# Substitutions in an antibody Fv modelled against an anti-sigma factor antagonist

The target was an anti-sigma factor antagonist from the Terrabacteria group: MELDVRATRENGVCVLELHGEVDVYTSPALKERLVAAIEDGCNDIVVALDGVGFIDSSGLGVLVGGLRRAKERGGAIRLVCTRDNILKIFRITGLDKVFPTFATLEEAKEF

The starting antibody Fv was: VH: QVQLVQSGAEVKKPGESVKVSCKASGYTFTHHFMHWVRQAPGQGLEWMGWILPAEDFAQYNEKFKGRVTITADKSTSTAYMELSSLRSEDTAVYYCARLELTQAYWGQGTTVTVSS VL: DIQMTQSPSSLSASVGDRVTITCKASQNIDNLLAWYQQKPGKAPKLLISSATRLQSGVPSRFSGSGSGTDFTLTISSLQPEDFATYFCQQHYKLPKTFGQGTKVEIK

This is the structural model for those sequences.
């Protein structure tokens, strides 16, 4: 039920590092931070999920809505995740084909 | 308590379009993916695509890309599937469904018959 | 796409018989397989999720086993209400794909 979002900006790439769970209760906070980053002019956003223990359809919806907003401004959202339970959720929904996903932050920044 | 209620049977001619509705109740419509699956007579089930209603965001089976459109109306908790340029091989029962890892809920099916 | 192959295509059995249906995936799908029952004119009904997890309200005579590429649905003692077509379905990735079905008929 808790989510901590830490934002940093490096060389035109905004990194949102998530810790906790992304569900119906925490998704509004994630949405607010994603929208703020996009409106502050971040064209390229990396969402780091290695600190995330759980994500449901509310959380997936926030990521999809954020991607749509980023693309309207010529940007993109990429993911960093090595956790099998989270990667499985993206694979079973087909969102792994929507979000480029990387094992490391450095790979995500180079994409 | 989850219910998916679909529109009635349709008879169409080749080249026409069909739009099937699926009204959801018993859950928060915007929190779940809605899938569309069809079944030709005497054959297996074929996944057509899904929509995430909260974001009006859909993905399609490549086999149907260009002919299928999946939409949702959040105000009525209703999903729609439209299939264009119908052919006789599109004759099937069309289902809406919530297909989740641990549970599934299906509409009653909508028979679409395409004949000259 | 992941191909799901069921065998047999149909079978006839007597009440009380043990019935076994197999499903083979064209690649590893972990345990991400569901079994459905479908009666004529009706929508599919989920019996088993995650290869082995029996759904609430499904009789315990139904069981699933397997992982990877080879999966089995077993009905330990066939009952008259078990006349149906049975499908496997993979949840591993999109497009979601189904086996062609196994029709179970009573002798």

The site was mostly helical, spanning target Ser57 to Arg68 and Lys88 to Val98, with hydrophobic residues flanked by basic ones. All structures and outcomes were computed, and none was measured experimentally. Numbering is sequential along each chain, and antibody residues are labelled heavy or light.

1. Leucine in place of heavy Glu55 was predicted to impair binding severely. In CDR-H2, the glutamate had lain against target Gly61, Val64 and Gly65 and formed a salt bridge with Arg68. The variant could not be docked reliably, plausibly because leucine cannot pair with arginine.

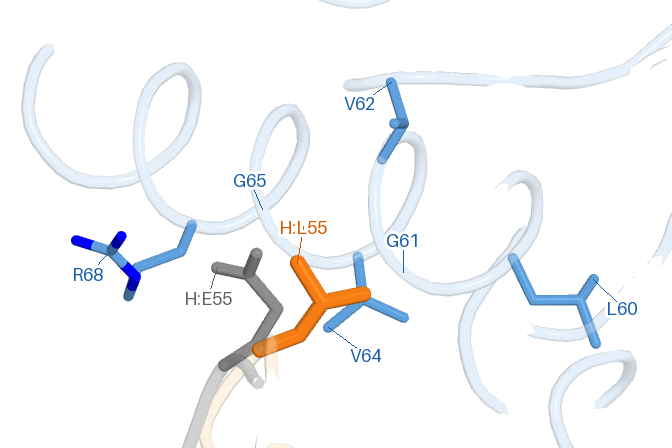
Leucine in place of heavy Glu55, laid onto the earlier pose near target Val64 and Arg68, with the old side chain gray, the new one orange and target residues blue. These views use one predicted model apiece and draw its polar contacts as dashes; the text follows the consensus of the predictions, so the two can differ.

2. Alanine, glycine and phenylalanine in place of heavy Glu55, Phe57 and Leu101, with tyrosine in place of light Leu32, were computed to be highly unfavorable. Besides removing the salt bridge, they altered residues that had rested on target Val64 and Val98 (Phe57), Ile92 (Leu101) and Lys88 (Leu32). No dependable complex emerged, and the cause could not be isolated.

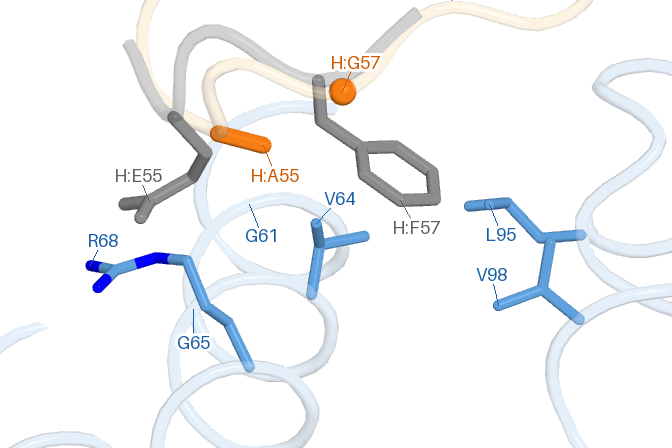
Alanine and glycine in place of heavy Glu55 and Phe57, laid onto the earlier pose near target Val64, Arg68 and Val98.

3. With serine in place of heavy Glu55 and arginine in place of light Lys96, the Fv was predicted to bind far more weakly. The lysine had hydrogen-bonded to the backbone of target Ile92. The new pose was uncertain, but serine's lack of charge and reach may have sufficed to explain the loss.

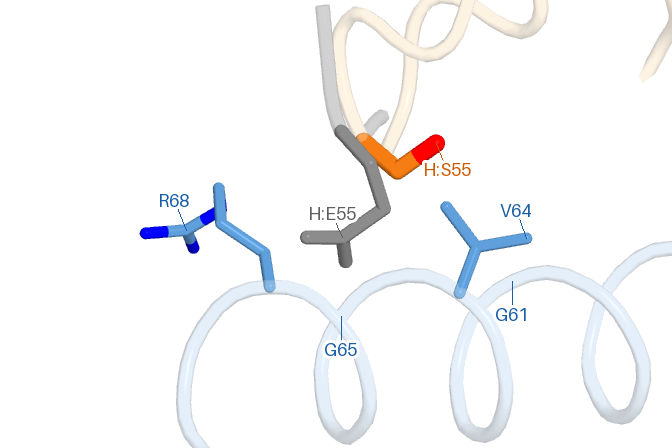
Serine in place of heavy Glu55, laid onto the earlier pose near target Gly65 and Arg68.

4. Leucine in place of heavy Phe33 was predicted to be beneficial and gave the best design so far. The CDR-H1 phenylalanine had packed against target Ser57, Leu60 and Thr93, whereas leucine only grazed Ser57 and Thr93. Heavy Trp50 gained packing against target Thr93, so the smaller residue may have let its neighbor settle closer.

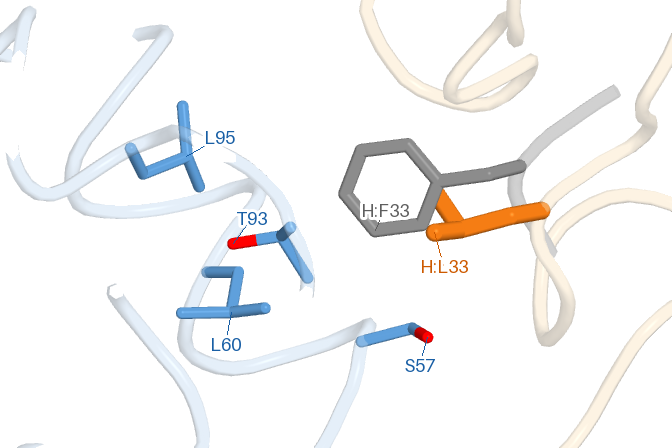
Leucine in place of heavy Phe33, beside target Ser57, Leu60 and Thr93.

5. Tyrosine and valine in place of heavy Leu52 and Glu55, with phenylalanine and isoleucine in place of light Leu32 and Leu94, underperformed badly in silico. Heavy Leu52 had contacted target Val64, and light Leu94 had covered target Thr93 and Gly94. Without a trustworthy structure, the effects of added bulk and lost charge could not be separated.

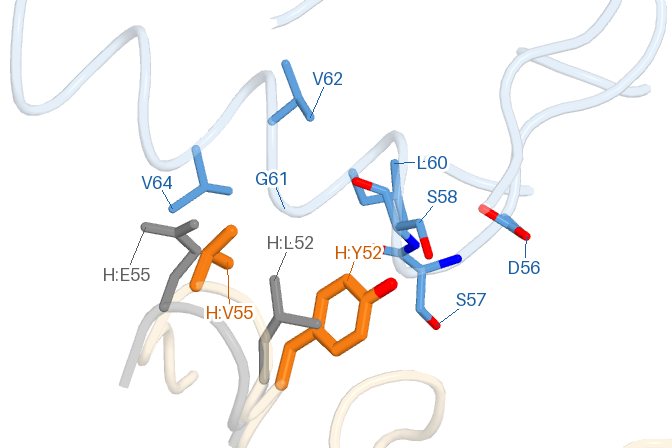
Tyrosine and valine in place of heavy Leu52 and Glu55, laid onto the earlier pose near target Leu60, Gly61 and Val64.

6. Tryptophan in place of light Leu32 was predicted to be strongly deleterious. This CDR-L1 leucine had leaned on target Lys88, whose hydrocarbon stem can suit an aliphatic partner. The variant had no reliable pose, suggesting that the large, rigid indole was a poor replacement.

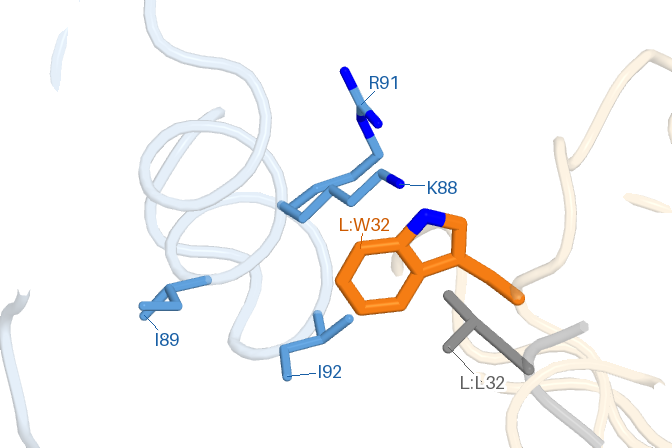
Tryptophan in place of light Leu32, near target Lys88, Arg91 and Ile92.

7. Histidine in place of light Leu94 was computed to be very unfavorable, and its complex could not be modelled with confidence. The CDR-L3 leucine had fitted against target Thr93 and Gly94. Glycine leaves the backbone exposed to close approach, which may suit a flexible nonpolar side chain better than a polar ring.

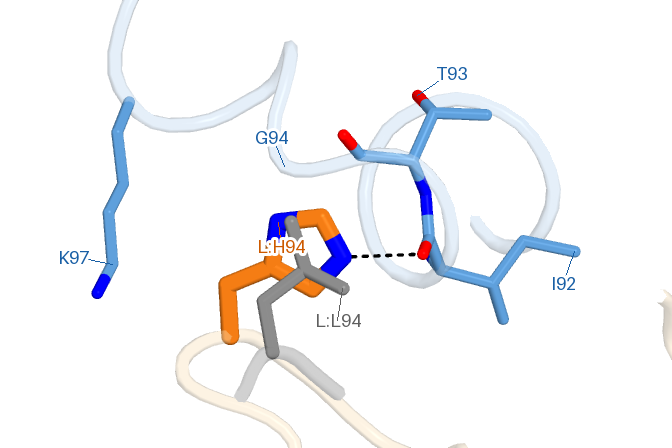
Histidine in place of light Leu94, near target Thr93 and Gly94.

8. Histidine and methionine in place of light Tyr92 and Leu94 were predicted to impair binding. Histidine kept tyrosine's backbone hydrogen bond and packing with target Arg91, while methionine retained target Thr93 and Gly94 and added Ile92. These contacts did not explain the decline.

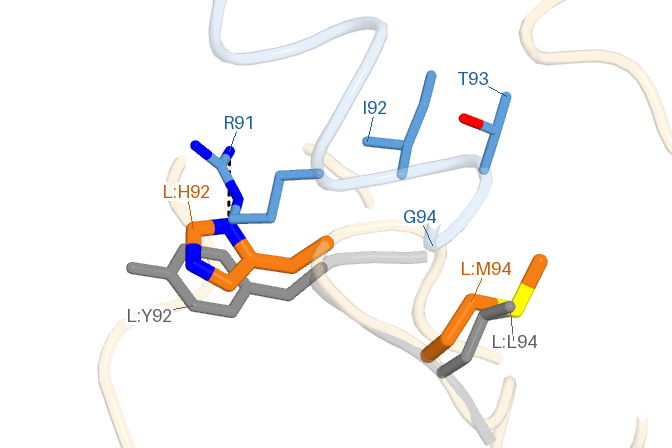
Histidine and methionine in place of light Tyr92 and Leu94, beside target Arg91 to Gly94.

9. Serine in place of heavy Phe57, with alanine, proline and leucine in place of light Tyr92, Leu94 and Lys96, was predicted to bind much more weakly. The lost rings had covered target Val64, Leu95, Val98 and Arg91, while the lysine had only brushed Ile92. No convincing pose was found, perhaps because so much packing surface disappeared at once.

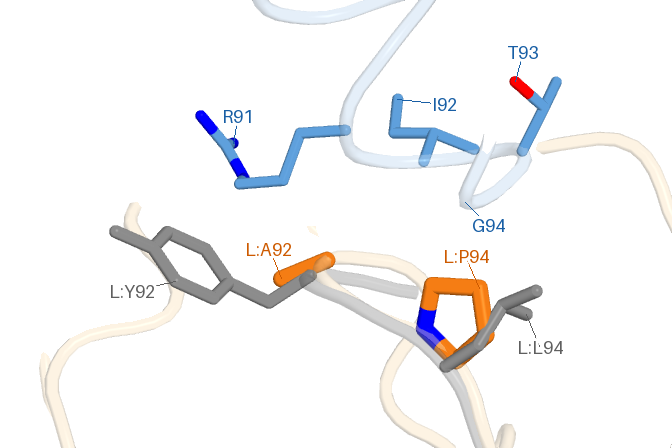
Alanine and proline in place of light Tyr92 and Leu94, laid onto the earlier pose near target Arg91 to Gly94.

10. Proline in place of light Tyr92 underperformed by a wide margin in silico, leaving the binding mode unresolved. Proline removed the ring that had lain against target Arg91. It also restricts the backbone and may have disturbed the hydrogen bond to that residue.

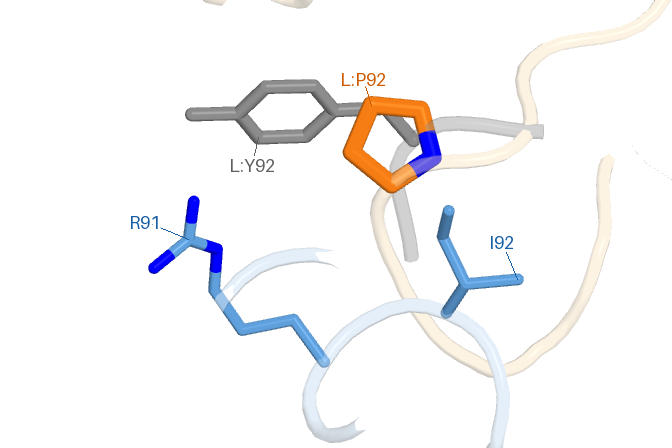
Proline in place of light Tyr92, near target Arg91 and Ile92.

11. Phenylalanine in place of heavy Leu33, with lysine, methionine and arginine in place of light Arg53, His91 and Lys93, was predicted to improve binding, and all were carried forward. The restored phenylalanine packed against target Leu60 and Thr93. Light position 53 still made no lasting contact, and light position 91 still only skimmed target Ile92. Light Arg93 packed against target Arg91, which lysine had scarcely reached, and formed a salt bridge with Asp96. That pairing may have offset its nearness to the positive target Arg91 and Lys97, and heavy Trp50's loss of its Thr93 hydrogen bond and Leu95 packing. No substitution could be credited individually.

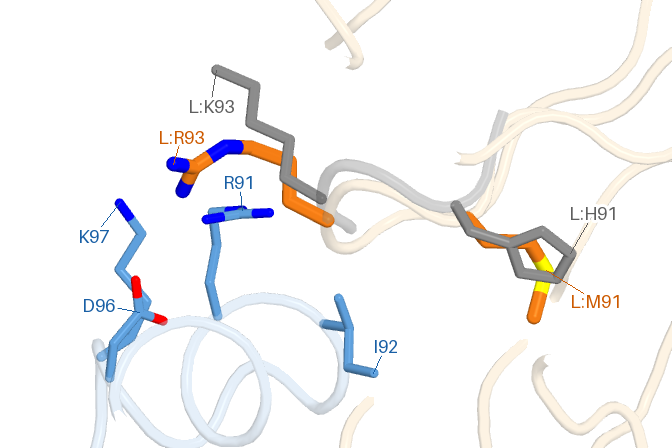
Methionine and arginine in place of light His91 and Lys93, beside target Arg91, Ile92, Asp96 and Lys97.

12. Tyrosines in place of heavy Phe57 and light Lys96 together outperformed the best design so far in silico, and both were kept. Heavy Tyr57 held target Val64 but lost Leu95, and light Tyr96, like the lysine, hydrogen-bonded to the backbone of target Ile92. Heavy Trp50 recovered both lost interactions, and heavy Leu52 gained packing against target Gly61. The benefit may therefore have come through better seating of neighboring residues.

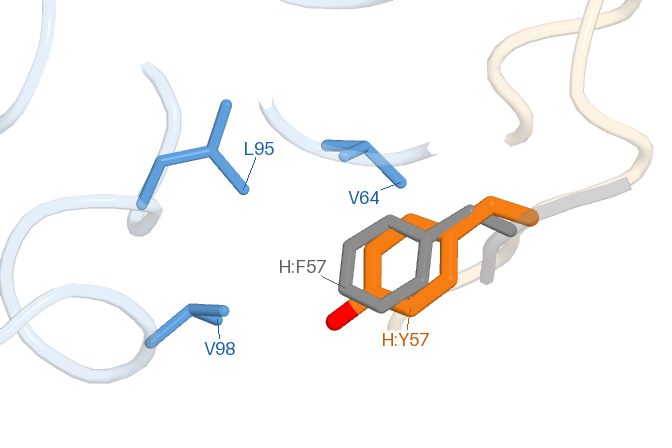
Tyrosine in place of heavy Phe57, near target Val64, Leu95 and Val98.

13. Glutamate, leucine, proline and tryptophan in place of light Asp30, Tyr92, Arg93 and Tyr96 were computed to be markedly unfavorable. Aspartate had by now only grazed target Arg91; glutamate formed a salt bridge with target Lys88, and tryptophan preserved the bond to Ile92. However, leucine lost the hydrogen bond and most packing with target Arg91, and proline lost arginine's contacts, including Asp96. These losses probably outweighed the new ion pair.

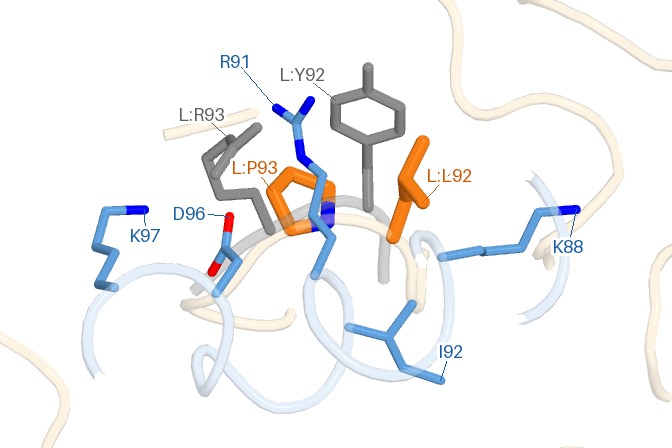
Leucine and proline in place of light Tyr92 and Arg93, near target Arg91 and Asp96.

14. Isoleucine and tyrosine in place of heavy Glu55 and Gln59 were predicted to impair binding greatly. Isoleucine retained only target Val64, losing Gly61, Gly65 and both the salt bridge and a backbone hydrogen bond with Arg68. Tyrosine exchanged faint contacts around target Thr93 to Val98 for one with Lys97. Light Arg93 no longer lay near that like-charged lysine, but losing Arg68 probably mattered more.

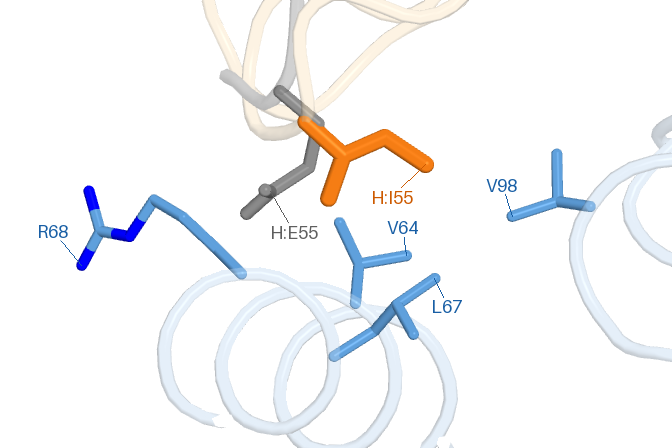
Isoleucine in place of heavy Glu55, with the old binder laid onto the new pose near target Val64 and Arg68.

15. Aspartate in place of heavy Glu55, with glutamine, glutamate and threonine in place of light Leu32, Arg93 and Leu94, was predicted to be highly deleterious. No credible complex was obtained. Aspartate kept the charge but may have been too short for target Arg68. Equally, the new glutamate could have repelled target Asp96, and both leucine contacts had turned polar.

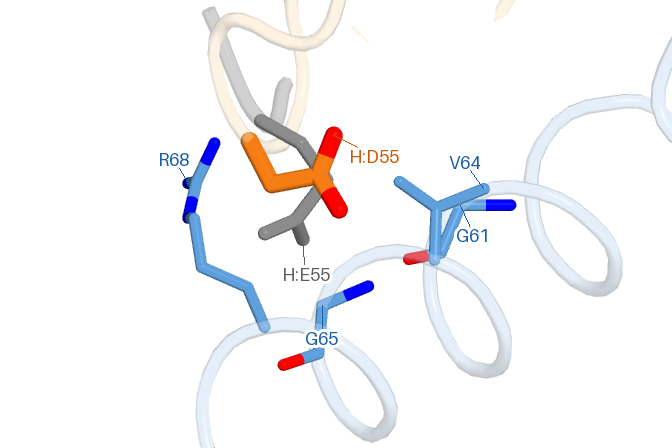
Aspartate in place of heavy Glu55, near target Gly65 and Arg68.

The best design overall came from step 12. It had a confidently modelled interface and was predicted to bind far more tightly than the start, differing by heavy Tyr57 and light Lys53, Met91, Arg93 and Tyr96.

Its sequence was: VH: QVQLVQSGAEVKKPGESVKVSCKASGYTFTHHFMHWVRQAPGQGLEWMGWILPAEDYAQYNEKFKGRVTITADKSTSTAYMELSSLRSEDTAVYYCARLELTQAYWGQGTTVTVSS VL: DIQMTQSPSSLSASVGDRVTITCKASQNIDNLLAWYQQKPGKAPKLLISSATKLQSGVPSRFSGSGSGTDFTLTISSLQPEDFATYFCQQMYRLPYTFGQGTKVEIK

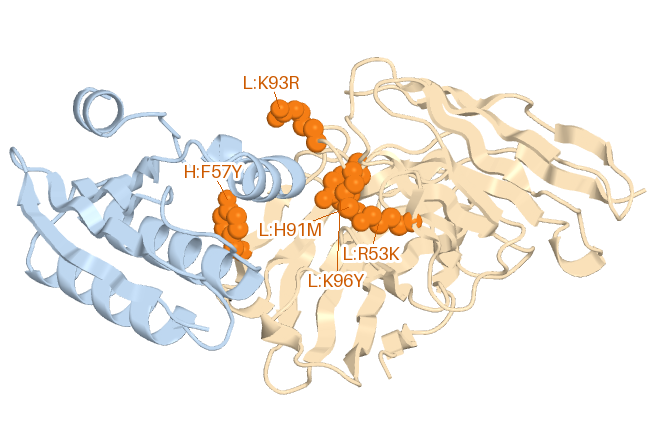
The whole final complex, with the target pale blue, the binder pale orange and side chains differing from the start as orange spheres.

For this target, the predictions favored glutamate at heavy 55, facing target Arg68; leucines at light 32 and 94, against target Lys88 and Thr93–Gly94; and tyrosine at light 92, against target Arg91. Heavy Trp50 and an aromatic residue at heavy 57 covered target Leu95 and Val64, while heavy Leu101 and a hydrogen-bond donor at light 96 engaged target Ile92. Light Arg93, paired with target Asp96, and the two new tyrosines were favored only in combinations, and heavy 33 accepted leucine or phenylalanine. The predictions argued against removing the charge at heavy 55, placing bulky or polar rings at light 32 or 94, and introducing proline into the contacting stretch of CDR-L3.